# Side-chain swaps in a minibinder against RutF

The target is the FMN reductase (NADH) RutF.

Target sequence: MNLTSDFRNAMAQLGSAITIITTDGPAGRFGFTASAVCSVTDSPPTLLVCMNRSSFAHAKFKENGVLCVNVLSGQHQNLSAIFANSQLRSEERFLHEQWLTLETGSPVLATAVASVDCTLSTSHEVGSHSVFYCEVRQIRHHQAGDGLVWFNRQFHTLSAQPYR

Starting binder: QDFADFESDDELEEYADDQINFARAIMASGDSGSPLQKFLREAMKRELEFLLKVARARGNKEAERKVLEALKKYYQ

The structures and binding effects described here, however plausible, are computed rather than measured.

## Design 1: L40->I + A43->K

Both swaps fall in the binder's second helix. L40 packs against target N78 and I82, while A43 lies against target L88 and hydrogen-bonds through its backbone to N85. The predicted interface is worse than that of the parent (the best design so far, here the starting binder).

I40 and K43 keep those contacts, and binder D2 loses its packing with target F30. The local contacts do not explain the drop, and neither swap can be blamed alone.

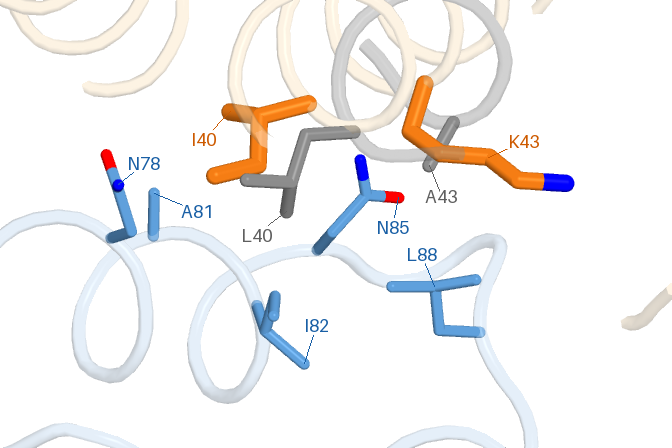
L40->I + A43->K beside target N78, I82, N85 and L88, with old side chains in gray, new ones in orange and target residues in blue. In every panel, a dashed line is a polar contact in that particular model; a bond that most other predictions lack is treated as absent in the text.

## Design 2: E47->R

Binder E47, in the second helix, packs against target N85 and Q87 and hydrogen-bonds to both the backbone and side chain of S86. Predicted affinity falls sharply.

The model finds no reliable bound arrangement. Glutamate accepts hydrogen bonds, whereas arginine is a longer, positively charged donor, so it probably cannot serve the S86 loop in the same way.

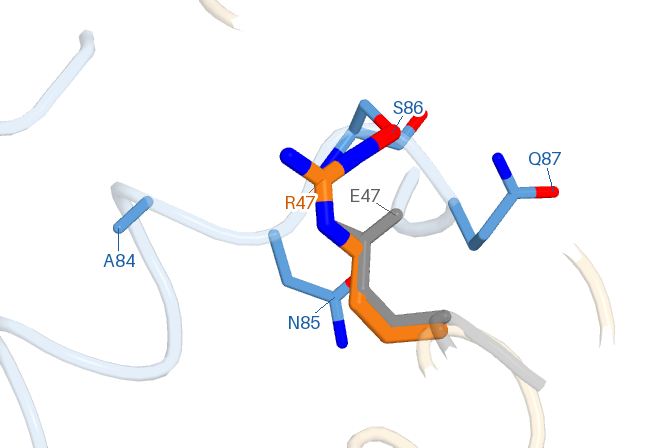
E47->R near target N85, S86 and Q87.

## Design 3: D2->E + F3->Y

In the binder's N-terminal loop, D2 rests against target F30 and F56 and forms a salt bridge with R93. Binder F3 only grazes target S86. The pair has essentially no effect on modelled binding, and the parent stays.

E2 keeps the packing and salt bridge and adds a hydrogen bond to the backbone of target S90, while Y3 remains marginal. Both swaps largely conserve the chemistry, which may be why little changes.

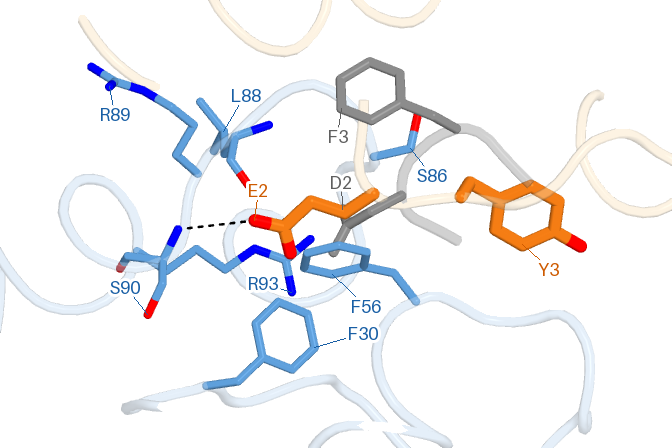
D2->E + F3->Y with target F30, F56, S86, S90 and R93.

## Design 4: N21->K

N21, in the binder's first helix, hydrogen-bonds to the backbone of target R153. The predicted consequence of this swap is weakened binding.

K21 lies against R153 but makes no hydrogen bond. Losing the short amide's bond and placing a positive charge beside an arginine could both contribute.

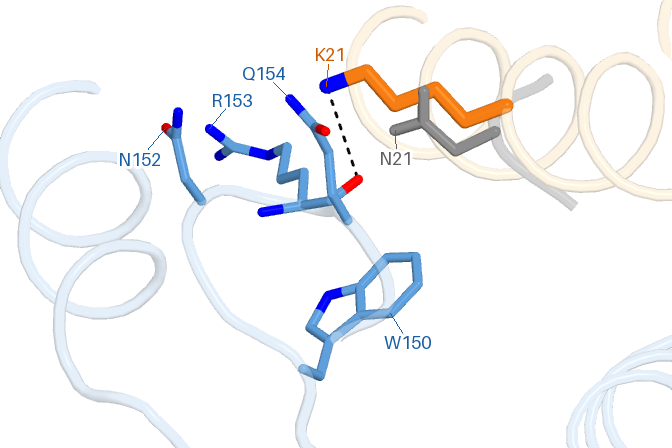
N21->K near target W150 and R153.

## Design 5: L40->M + F50->L

Binder L40 contacts target N78 and I82, and binder F50, further along the same helix, leans on target Q87. The computed interface is far worse than the parent's.

M40 trades N78 for target A81 while keeping I82, and L50 still reaches Q87. Binder E47 loses its packing with Q87, as does binder D2 with target F30. A flexible methionine and a smaller residue at 50 may seat the helix less well, but their effects cannot be separated.

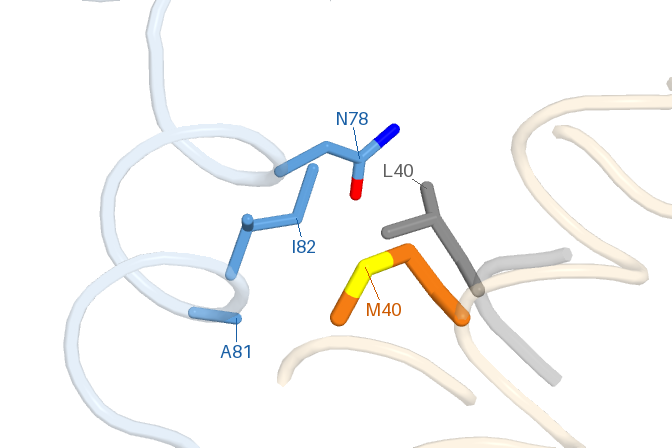
L40->M with target N78, A81 and I82.

## Design 6: A4->P

Binder A4, in the N-terminal loop, makes only slight contact with target S54 and S55. Predicted affinity is about level, so the swap is not kept.

P4 packs against target S86. Binder Q1 gains a hydrogen bond to target R89, and binder F3 meets target Q87. The loop seems able to rearrange around proline with no net benefit.

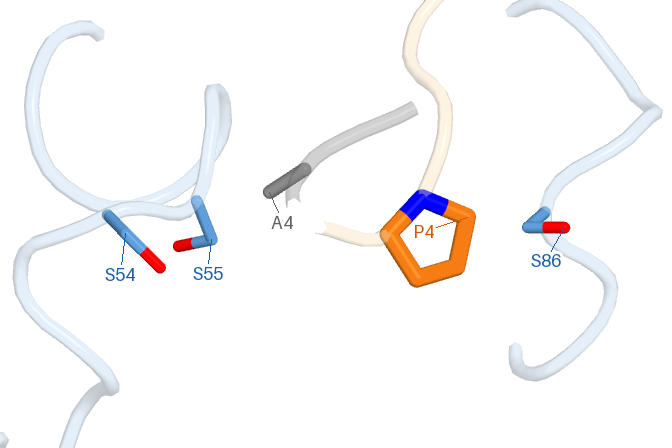
A4->P near target S54, S55 and S86.

## Design 7: E7->Y + F22->E

Binder E7, a loop residue, brushes target N52, S54 and S128. Binder F22, in the first helix, sits against target A84, W150 and F155. The pair is strongly unfavorable in the prediction.

No dependable pose emerges. A carboxylate facing that nonpolar patch is the likely cause, since it would shed water without finding a charged partner, though the bulky Y7 may also contribute.

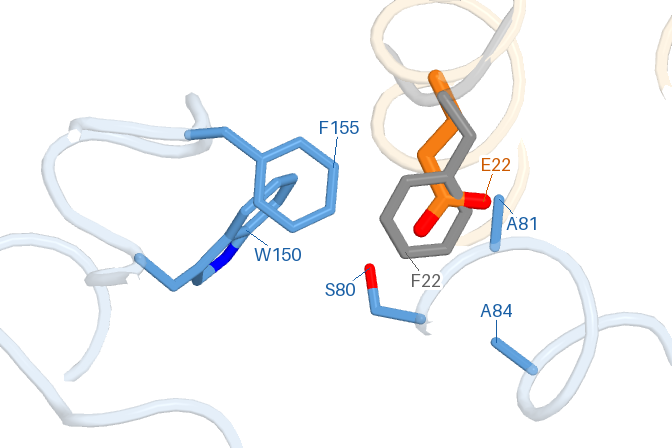
F22->E with target A84, W150 and F155.

## Design 8: E47->A

This swap removes the binder carboxylate that bonds to target S86 and lies against N85 and Q87. Binding is expected to weaken.

A47 hardly reaches N85 or Q87 and loses both bonds to S86. Binder Y15 picks up a hydrogen bond to S86, evidently without compensating, and binder D2 leaves target F30. Together with E47->R, this suggests that glutamate makes a real contribution and that its absence is less harmful than an arginine in its place.

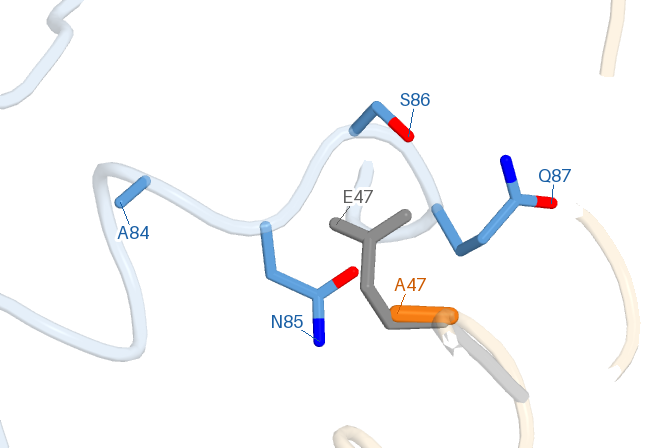
E47->A near target N85, S86 and Q87.

## Design 9: D2->W + A43->N

Binder D2 pairs with target R93 and packs against F30 and F56. Binder A43 contacts target N85 and L88. The modelled interface is much poorer than the parent's.

W2 finds no stable contact with the target, while N43 retains alanine's contacts. Binder Y15 also loses its hydrogen bond to the backbone of target A84. The detached position 2 is the most visible change, but a larger side chain at 43 could share the cost.

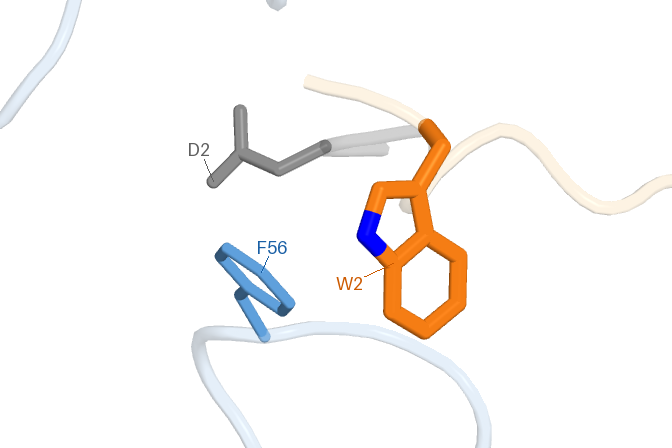
D2->W near target F56, with the old binder laid onto the new pose.

## Design 10: Q1->H

The binder's first residue, Q1, just skims target S86. Predicted affinity stays roughly flat, and the parent is retained.

H1 skims target N52 and S86. The chain end probably engages too little for this exchange of polar residues to matter.

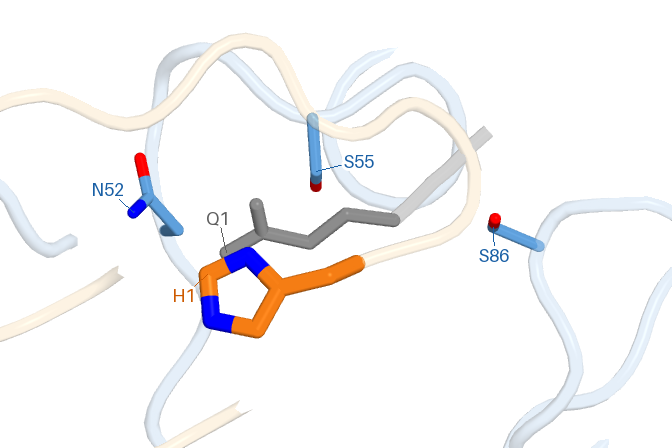
Q1->H near target N52, S55 and S86.

## Design 11: L40->E

Binder L40, which rests on target N78 and I82, is changed on its own. The swap is computed to be highly unfavorable.

The complex no longer has a trustworthy pose. Pressing a charge against the hydrocarbon side chain of I82 is probably costly, which points to a need for a nonpolar residue here.

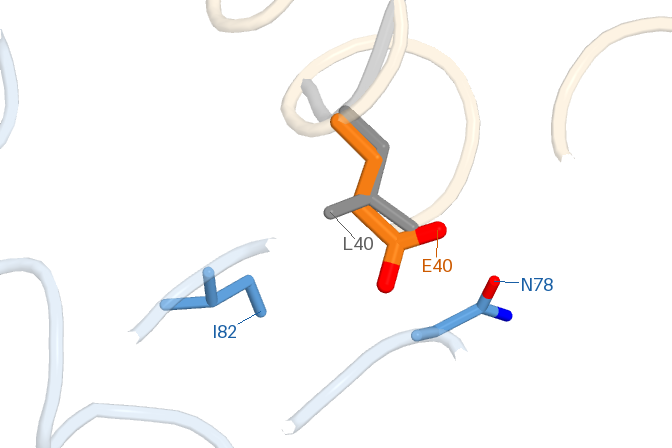
L40->E with target N78 and I82, the variant laid onto the earlier design's pose.

## Design 12: M44->Y

M44, in the binder's second helix, has only a glancing contact with target N85. The predicted consequence is strengthened binding, and this design becomes the parent.

Y44 packs against target A81 and N85 and hydrogen-bonds to the backbone of A81. Its ring likely fills underused space while its hydroxyl finds a partner. Elsewhere, binder F3 gains packing with target S55, and binder R24 bonds to the backbone of target R153. The binder gives up Y15's bond to target A84, F22's packing with W150 and E47's packing with Q87.

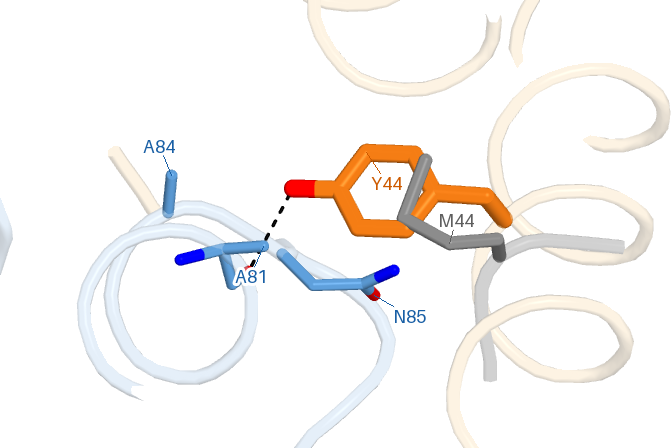
M44->Y with target A81, A84 and N85.

## Design 13: Q1->G + F3->Y

In the parent carrying Y44, binder Q1 grazes target S86, and binder F3 lies against target N52 and S55. The predicted interface is about equal to the parent's, so neither swap is carried forward.

G1 and Y3 each make only faint contact with target F56. F3's packing disappears at no apparent net cost, suggesting that this end of the loop bears little load.

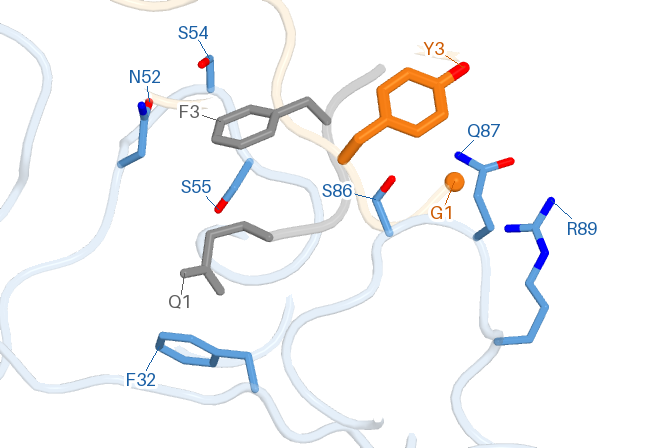
Q1->G + F3->Y near target N52, S54, S55 and S86.

## Design 14: E14->M + R46->I

Binder E14, in the first helix, lies along target R8. Binder R46, in the second, scarcely reaches target Q87 and L88. Computed affinity changes little, and the parent stays.

M14 still packs against R8, and I46 packs against Q87. Neither charge appears essential in this parent, although a gain and a loss could be cancelling.

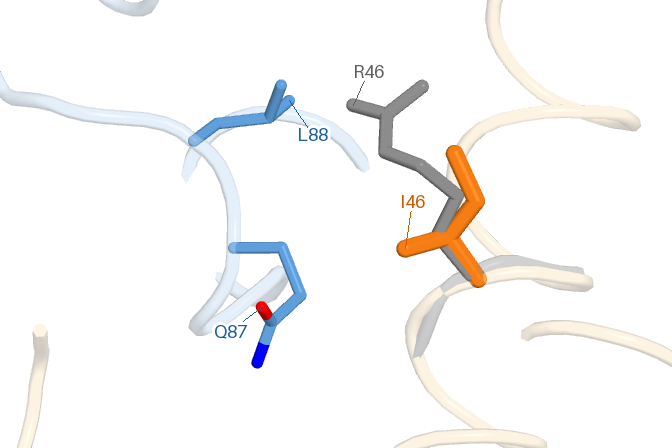
R46->I with target Q87 and L88.

## Design 15: D2->Q + L40->V

Binder D2 packs against target F30 and F56, shares a backbone hydrogen bond with F56 and forms a salt bridge with R93. Binder L40 now contacts target N78, A81 and I82. The pair is about neutral in the prediction and is not kept.

Q2 retains only the F56 packing. V40 keeps N78 and I82, and binder F39 gains contact with I82, perhaps making up for the smaller valine. Binder F3 leaves target S55. The salt bridge to R93 thus appears dispensable, at least in this combination.

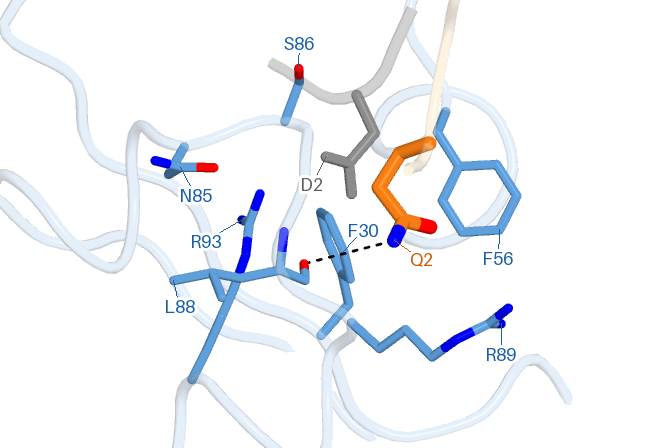
D2->Q with target F30, F56 and R93.

## Design 16: E7->Q + F22->I

In this parent, binder E7 rests on target S54, and binder F22 contacts target A81, A84 and F155. Binding is predicted to strengthen, and this design becomes the parent.

Q7 hydrogen-bonds to target N52 and the backbone of S128, and packs against S54 and S128. I22 contacts target A81, W150 and F155. Nearby, binder D18 takes up packing with W150 as binder N21 leaves it, N21 replaces binder R24 in bonding to the backbone of target R153, and binder I26 loses target A81.

An amide can both donate and accept hydrogen bonds, which may suit the polar loops, while isoleucine keeps position 22 nonpolar. Either swap or both could account for the gain.

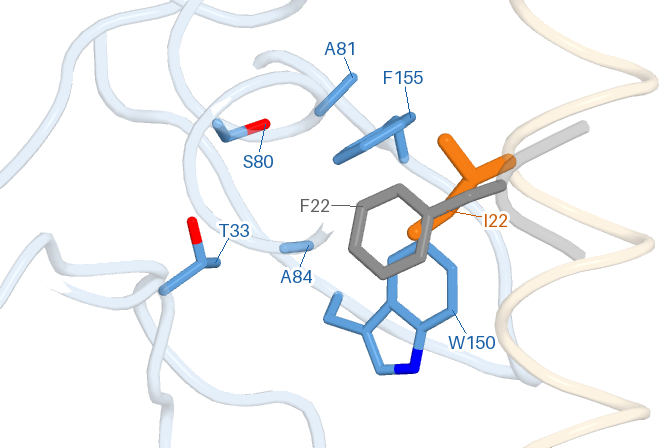
F22->I with target A81, A84, W150 and F155.

## Design 17: Q19->W

Binder Q19, in the first helix, hydrogen-bonds to the backbone of target A84. The modelled interface is far worse than the parent's.

W19 packs against target A81, A84 and N85, but the hydrogen bond is gone and the binder shifts. Binder E14 and D18 gain contacts with target R153, the latter a salt bridge, and binder F39 meets target I82. Lost are binder Q7's packing with target S128, D10's with T4 and N21's bond to R153. The indole is probably too large for a spot that Y44 also borders.

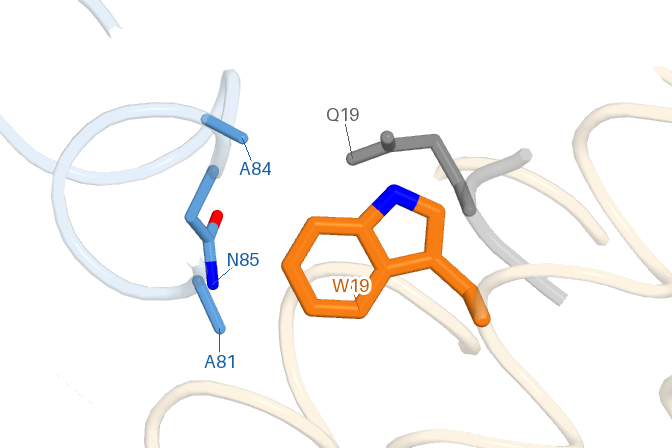
Q19->W with target A81, A84 and N85.

## The final binder

The best overall is design 16, which carries E7->Q + F22->I + M44->Y. It is predicted to bind far better than the starting binder, with a confidently modelled interface.

Final sequence: QDFADFQSDDELEEYADDQINIARAIMASGDSGSPLQKFLREAYKRELEFLLKVARARGNKEAERKVLEALKKYYQ

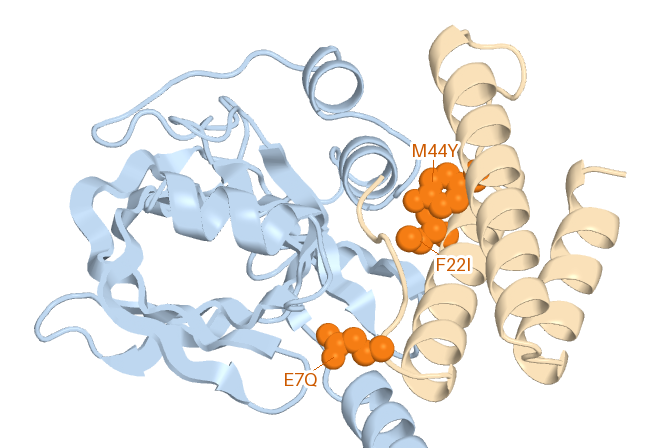
The whole final complex, with the target in pale blue, the binder in pale orange and side chains that differ from the start as orange spheres.

## What RutF wants from a binder

The predictions favor nonpolar side chains at binder position 22, facing target A81, W150 and F155, and at 40, facing N78 and I82. Isoleucine serves at 22 and leucine at 40. Being nonpolar is no guarantee at 40: valine is tolerated, but isoleucine and methionine appear in pairs that fare worse. Glutamate is best avoided at both positions, with direct evidence at 40.

They also favor hydrogen bonds to the target's backbone: from binder Y44 to A81, E47 to S86, Q19 to A84 and N21 to R153. Tyrosine at 44 is the only gain isolated to one swap. Glutamine at 7, reaching target N52 and S128, shares its gain with I22.

The models disfavor arginine or alanine at binder position 47, lysine at 21 and tryptophan at 19. Keeping A43 and F50 and avoiding tryptophan at 2 and tyrosine at 7 is prudent, though that evidence comes only from paired swaps. Positions 1, 3, 4, 14 and 46 tolerate the changes tried, and position 2 accepts glutamate or glutamine, all without a predicted gain.